Minibinder substitutions against bacilliredoxin GK2368

A tyrosine on a helix near the N terminus stood out in the site studied on bacilliredoxin GK2368, from Geobacillus kaustophilus. Hydrophobic residues flanked it in the sequence, and the rest of the site included a valine and cysteine loop, several serines and some basic side chains. The binder was a helical miniprotein of 63 residues. None of the designs was made or assayed, and all structures and effects on binding were computed.

Target sequence: MFQFQFPLYNDIVEQARREAVEAGFEELRTPEDVDAAFRRPGTTLVLINSVCGCAGGIARPAAAHAVHYDKRPDHLVTVFAGQDKEATARAREYFVGEPPSSPSFALLKDGKLCAMLHRHDIEGHEPVAVVQKLQALFDEYCEEV

Starting binder: QDHLAEFKRLVDRARSAEEGKRIFLISMQRVFRADRSPTSEPAEDVVPEMNEYLEEWLRRLAQ

The predicted pose of the binder on its target:
């Protein structure tokens, strides 16, 4: 008898990781990974990944589409809230003055926070609206490719 | 409101692994939907605890 009709939690987590990686985002699993990534010069888009429904239905699809743009971040990275807790906590230390939020996006330039889209900018919005918000940030902070 | 305690009560009444897993998915959706504030217990902290309880419950059920 087949044991599973519903995905196990670990399968949900692994699918969420694959979606981010396939969109071009590098996973940061440790605080050291975060520090190394955030030291890079230029612009870095950080996806704060999550198992929640709006991460899967909105944030990850929006991330995958937004990066096909003339002005885009130099680096794409992700931390997974609730899974890679130490890496996520370290990343949030760079998001000075912002409350924790997941899913979310943070845009850094030369290791300094420029802007965030928080959960309330994502949940309840169409994916295309989130793409447009991300690309507006790219227009403001990123160089033409 | 204690989502973890309610989840445990529901799972303890489940009669199959399938029912327990369904209760988990529904409860997870409710927890994320209810999370309106960074000062409340964040869904990211609660859901892994719910999963740990489910996994232990599934092991007991299999015995």
């Amino acid at each position: 008898m087949f044991q599973f009709q519903f995905p196990l939690y670990n399968d949900i987590v692994e699918q969420a990781r694959r979606e981010a990686v396939e969109a071009g985002f590098e996973e940061l699993r440790t605080p050291e990974d975060v520090d190394a990534a955030f030291r890079r010069p230029g612009t870095t888009l950080v996806l704060i990944n999550s198992v929640c429904g709006c991460a899967g239905g909105i944030a990850r699809p929006a991330a995958a589409h937004a990066v096909h743009y003339d002005k885009r971040p130099d680096h794409l990275v992700t931390v997974f809230a609730g899974q890679d807790k130490e890496a996520t906590a370290r990343a949030r230390e760079y998001f000075v003055g912002e409350p924790p939020s997941s899913p979310s996006f943070a845009l850094l330039k030369d290791g300094k926070l420029c802007a965030m889209l928080h959960r309330h900018d994502i949940e309840g919005h169409e994916p295309v609206a989130v793409v447009q918000k991300l690309q507006a940030l790219f227009d403001e902070y990123c160089e033409e490719v | 409101q204690d989502h973890l305690a309610e989840f445990k009560r529901l799972v303890d009444r489940a009669r199959s692994a399938e029912e327990g897993k369904r209760i988990f998915l529904i409860s997870m959706q409710r927890v994320f939907r209810a999370d309106r504030s960074p000062t409340s217990e964040p869904a990211e902290d609660v859901v892994p605890e719910m999963n740990e309880y489910l996994e232990e419950w599934l092991r007991r059920l299999a015995q």

Each trial applied substitutions to the current lead, meaning the best binder so far, and was compared with it. The first lead was the starting binder, which could not be placed reliably on the target.

Trial 1. R22V and F32M in binder helix 2, with N51L in helix 3, reduced predicted binding. Neither this variant nor the starting binder had a dependable position on the target, so no contacts could explain the result.

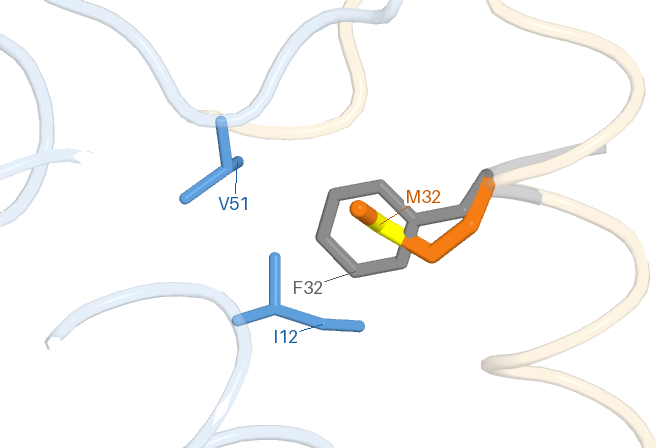
Binder F32M near target I12 and V51, with the old binder laid onto the new pose, the old side chain gray, the new one orange and target residues blue. Each close-up shows one of several predicted models, with close polar atoms joined by dashes; the text follows the consensus of the predictions, so the two can differ.

Trial 2. R15E and P38E, both in binder loops, improved predicted binding and were carried forward. The binder now had a credible pose, although neither glutamate made a consistent contact with the target. The added negative charge may have suited the site's basic residues, or removing proline may have freed the loop, but the substitutions were not tried separately.

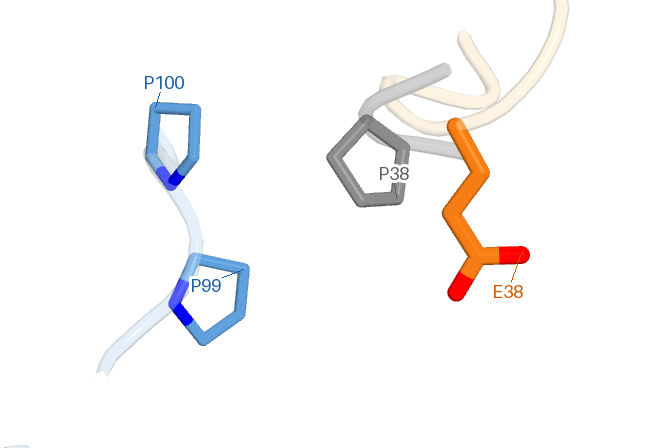
Binder P38E beside target P99 and P100.

Trial 3. With K21R in helix 2, D35N in the following loop and N51S in helix 3, predicted binding was about the same, and the current lead stayed. Binder position 21 kept target L8 but lost F6, position 35 gave up its salt bridge to target R119, and position 51 reached target F6 as well as Y9. The binder shifted, bringing its F24 and L25 onto target L8 while its E18 and R22 left target F6. Gains and losses may have cancelled.

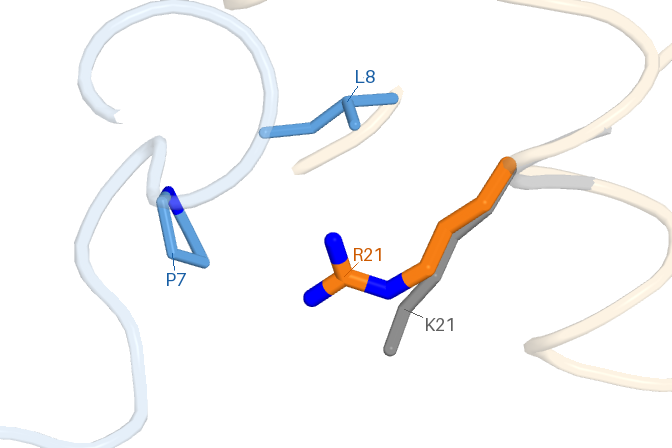
Binder K21R near target P7 and L8, with the old binder laid onto the new pose.

Trial 4. N51M alone had a strongly negative predicted effect. Binder N51 had rested against target Y9, whereas the methionine variant could not be placed with confidence. Methionine often suits an aromatic neighbor, but this spot appeared to prefer a shorter or more polar side chain.

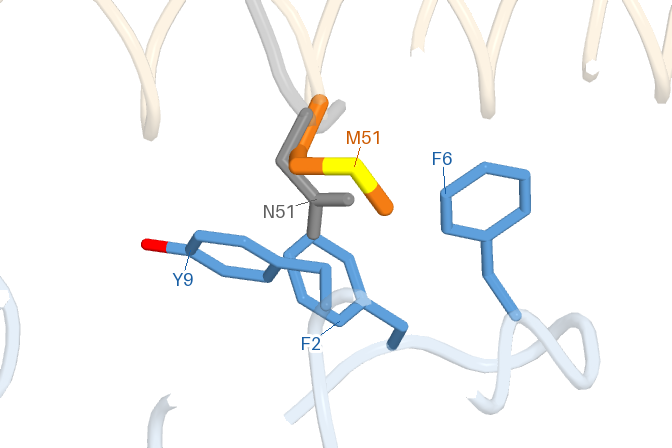
Binder N51M with target F2, F6 and Y9.

Trial 5. R22L in helix 2, with E44Q and D45F in helix 3, greatly reduced predicted binding. Binder R22 had lain against target F6, and binder D45 had grazed target K85. Binder E44 had touched target A81, formed a salt bridge with R92 and hydrogen bonded to S102. No reliable pose remained. Removing acids that faced basic target residues was a plausible cause, though the change at position 22 could also have contributed.

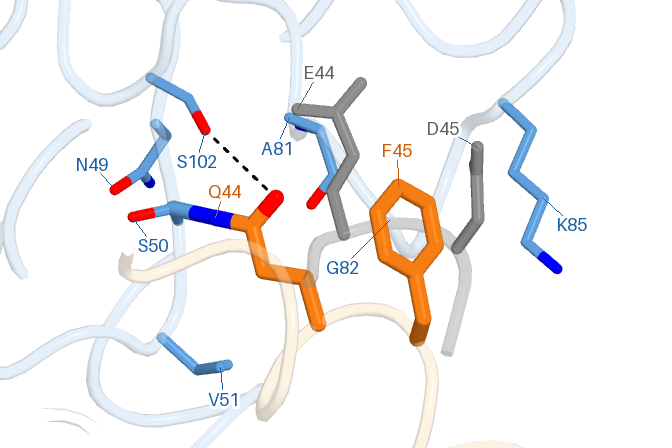
Binder E44Q and D45F among target S50, V51, A81, G82, K85 and S102.

Trial 6. K21R by itself left predicted binding essentially unchanged and was not kept. The lysine had contacted target F6 and L8, while the arginine met only L8. Nearby, binder E18 exchanged a hydrogen bond to the target F6 backbone for packing against that residue. The two long, positive side chains seemed interchangeable in this setting.

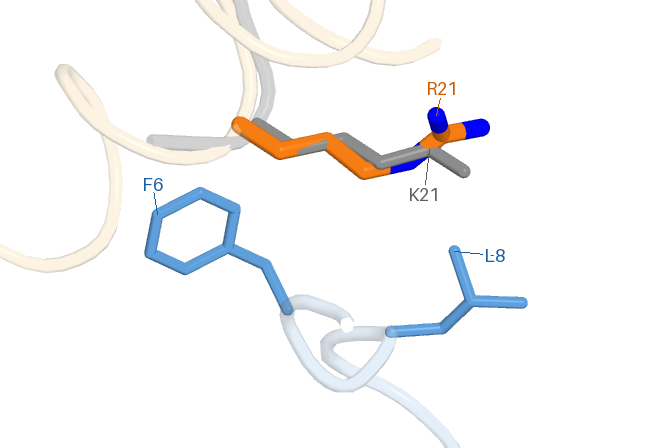
Binder K21R beside target F6 and L8.

Trial 7. The predicted effect of R33E in helix 2 and N51V in helix 3 was negative. Binder R33 had only brushed target R119, and binder N51 had sat against target Y9. An acid near an arginine might have looked attractive, yet the variant's placement became uncertain. Branched, nonpolar valine may have fitted poorly in the helix, but its effect was not isolated.

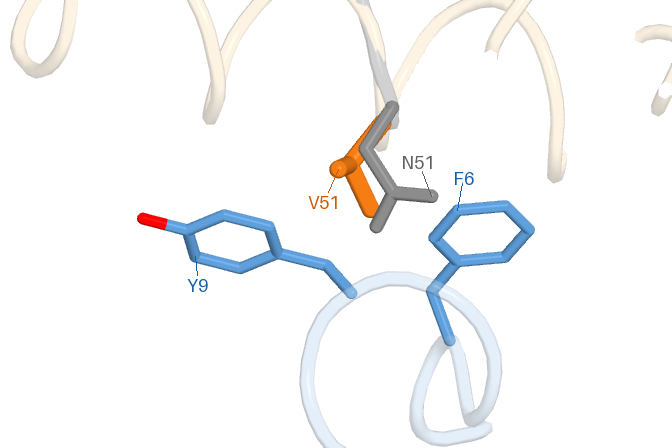
Binder N51V near target F6 and Y9, with the old binder laid onto the new pose.

Trial 8. Predicted binding fell sharply with K21M in helix 2 and V47T in helix 3. Binder K21 had leaned on target F6 and L8, and binder V47 on target Y9, but the variant had no trustworthy pose. Either the lost charge or the new hydroxyl at a hydrophobic contact could have been responsible.

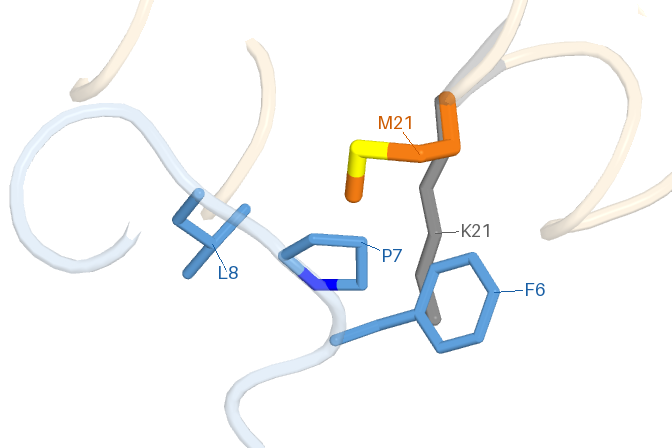
Binder K21M near target F6, P7 and L8, with the old binder laid onto the new pose.

Trial 9. S37D, in the loop between helices 2 and 3, greatly reduced predicted binding. Binder S37 had made only glancing contact with target P100, too little to explain why the aspartate variant lost its defined pose. The loop may not have tolerated another acid between its own D35 and E38.

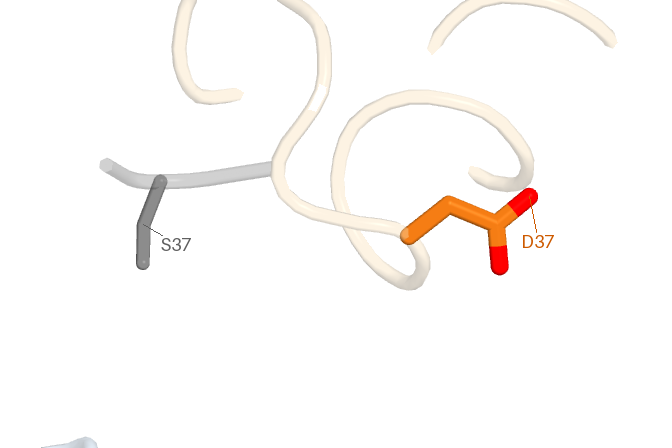
Binder S37D, with the old binder laid onto the new pose and no target residue close enough to draw.

Trial 10. K21R in helix 2, with P48A and N51S in helix 3, greatly improved predicted binding, and this variant became the current lead. Binder R21 lay against target F6 and L8 and added a hydrogen bond to the F6 backbone. Binder S51 kept the contact with target Y9, which binder A48 only skimmed. As the pose shifted, binder E18 met target F6 and binder M28 met target I12, while binder E44 lost its salt bridge to target R92. Replacing proline may have let helix 3 settle differently, since the other substitutions had brought no gain in trials 3 and 6. P48A was never tried alone, however, so the credit belonged to the combination.

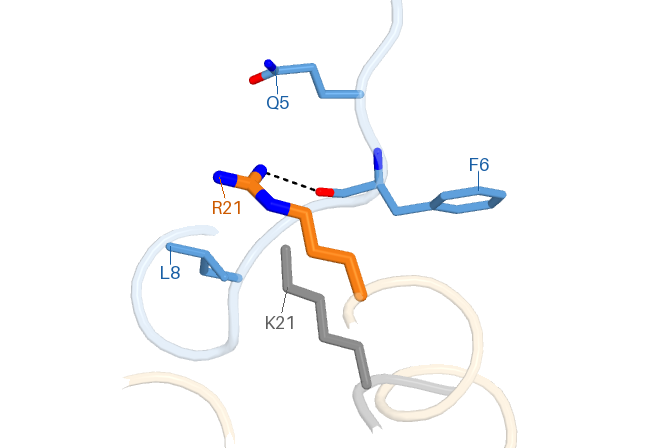
Binder K21R with target Q5, F6 and L8.

Trial 11. E18W and R22I in helix 2, with S51M in helix 3, had a strongly negative predicted effect. Binder W18 still met target F6, binder I22 made no lasting contact, and binder M51 touched target Y9 and N10. The binder moved, taking its R21 off target L8, breaking that arginine's backbone hydrogen bond to target F6, and separating its M28 from target Y9. The bulkier residues may have displaced useful contacts, in keeping with methionine's poor showing in trial 4.

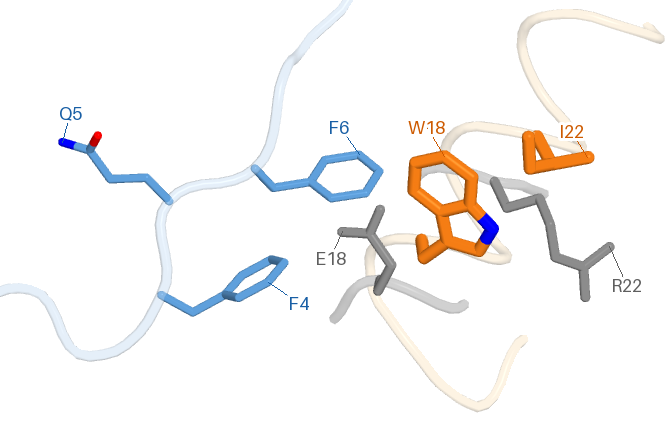
Binder E18W and R22I near target F4, Q5 and F6.

Trial 12. R21K and L25Y, both in helix 2, reduced predicted binding by a large margin. Binder K21 retained target L8 but lost both the packing and the hydrogen bond with F6. Binder position 25 moved from target F6 to I12, and in the shifted pose binder E18 and R22 also left target F6. New contacts from binder Q29 to target V51 and C52 apparently did not make up for releasing the phenylalanine.

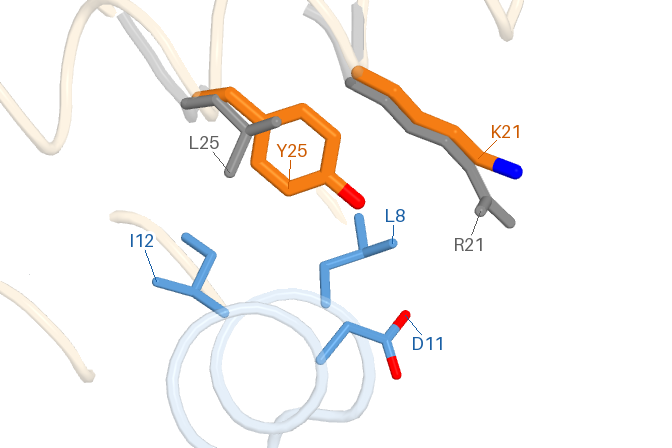
Binder R21K and L25Y near target L8, D11 and I12, with the old binder laid onto the new pose.

Trial 13. D35N alone, in the loop after helix 2, had a strongly positive predicted effect and was carried forward. The aspartate's salt bridge to target R119 gave way to a faint contact. Binder S37 and E38 also lost hydrogen bonds to target R119, and E38 its bond to target S101, while binder E41 and E44 settled against target G82. Releasing the loop may have seated helix 3 better. Any such benefit seemed to depend on context, since the same substitution had been part of the neutral trial 3.

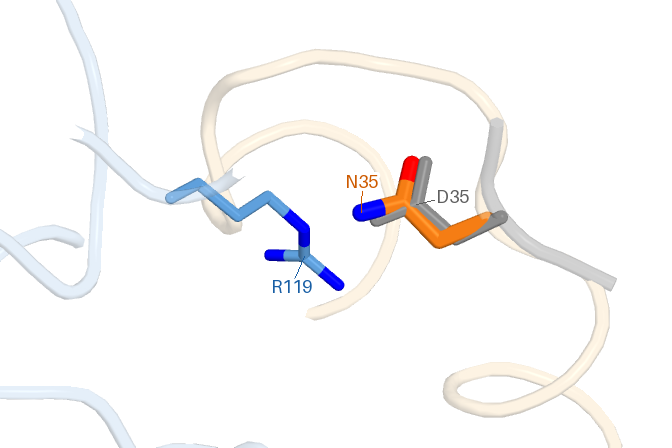
Binder D35N beside target R119.

Trial 14. Predicted binding was effectively unchanged by R22W in helix 2, and the current lead kept its arginine. Both side chains rested on target F6. Binder R21 and L25 gained contacts with target Q5 and P7 respectively, while binder E41 left target G82. An aromatic ring seemed to offer no net advantage over arginine's long side chain here.

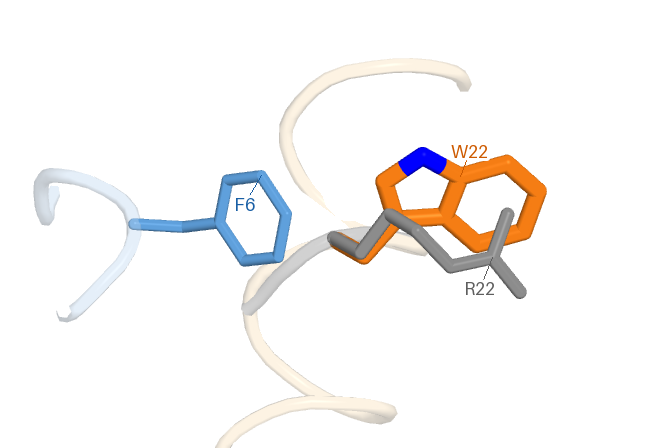
Binder R22W beside target F6.

Trial 15. R21K on its own reduced predicted binding. The lysine still lay against target F6 and L8 but made no hydrogen bond to the F6 backbone. Binder R22 also lost target F6 and binder E44 lost target G82, despite new packing on target L8. Arginine's longer reach and guanidinium group probably helped through that backbone bond, which would also explain its lack of benefit in trials 3 and 6, where the bond had not formed.

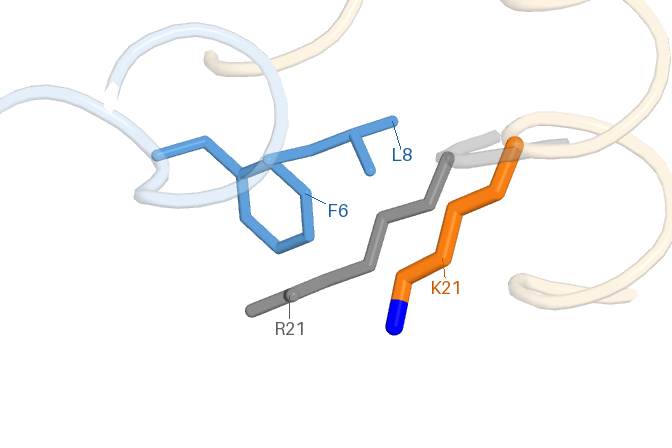
Binder R21K with target F6 and L8.

Trial 16. Combining R21K in helix 2, N35D in the loop and A48V in helix 3 greatly reduced predicted binding. Binder K21 hydrogen bonded to target Q5 instead of the F6 backbone, binder D35 restored the salt bridge to target R119, and binder V48 pressed against target Y9. The loop's earlier hydrogen bonds returned, but binder E41 and E44 left target G82, and binder M28 left target Y9. Both reversions ran against the preferences seen in trials 13 and 15, so valine's own effect remained unknown.

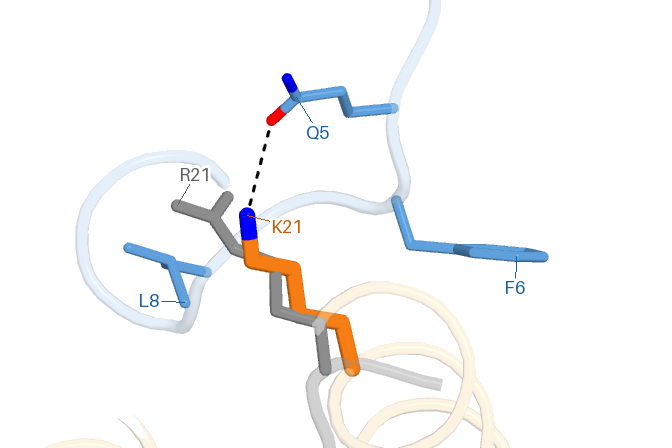
Binder R21K near target Q5, F6 and L8.

Trial 17. For R21W and F32Y, both in helix 2, the predicted effect was strongly negative. Binder W21 touched target F6 and P7 but lacked the backbone hydrogen bond and the L8 contact. Binder Y32 stayed on target V51 and C52 and added a hydrogen bond to Y9. Elsewhere, binder M28 lost target Y9, and binder D45 lost a salt bridge to target K85. Removing the arginine probably contributed, but the tyrosine's share could not be separated.

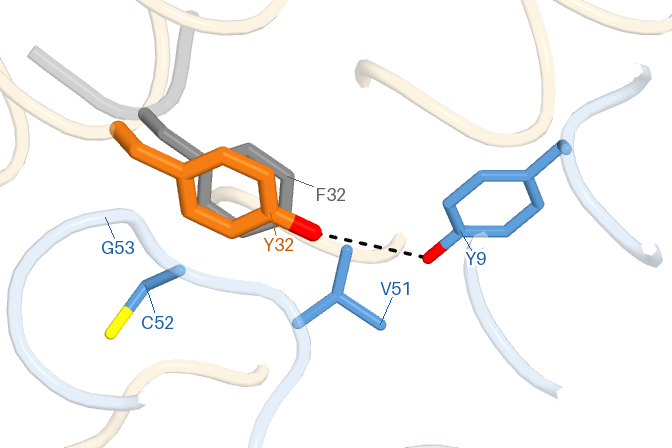
Binder F32Y among target Y9, V51, C52 and G53.

The best design overall came from trial 13 and carried R15E, K21R, D35N, P38E, P48A and N51S. Its predicted binding was greatly improved over the start, and its interface was modelled with confidence.

Final binder: QDHLAEFKRLVDRAESAEEGRRIFLISMQRVFRANRSETSEPAEDVVAEMSEYLEEWLRRLAQ

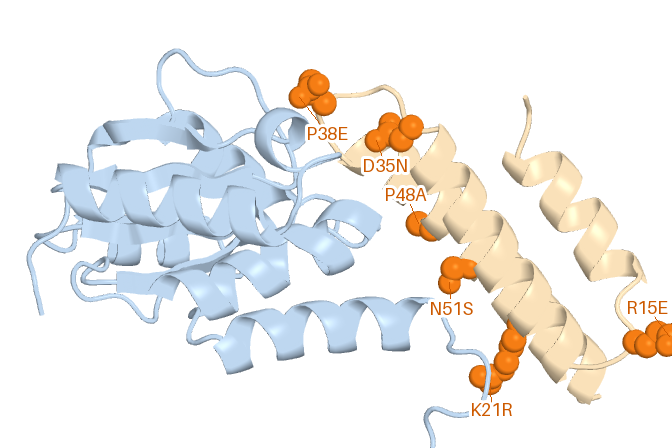
The whole final complex, with the target pale blue, the binder pale orange and side chains that differ from the start as orange spheres.

The predictions favored a binder that covered the target's hydrophobic N-terminal stretch. Binder E18, R21 and R22 gathered around target F6, with arginine preferred at position 21 when it could bond to the backbone, and either arginine or tryptophan accepted at 22. Binder F24, M28, V47 and S51 surrounded target Y9, while binder F32 covered target V51 and C52. Small polar residues fared best at binder position 51, in the end as serine alongside alanine at 48.

On the polar side of the site, the favored design paired the backbone of binder E38 with target S102, and used binder S40 and E44 to hydrogen bond to target S50. Acids at binder positions 41 and 45 formed salt bridges with target R92 and K85, whereas neutral asparagine was preferred at 35, even at the cost of a salt bridge. The predictions argued directly against aspartate at binder position 37 and methionine at 51. With less certainty, because those substitutions came in combinations, they also disfavored other hydrophobic residues at 51, hydrophobic replacements at 21, and removal of the acids at 44 and 45.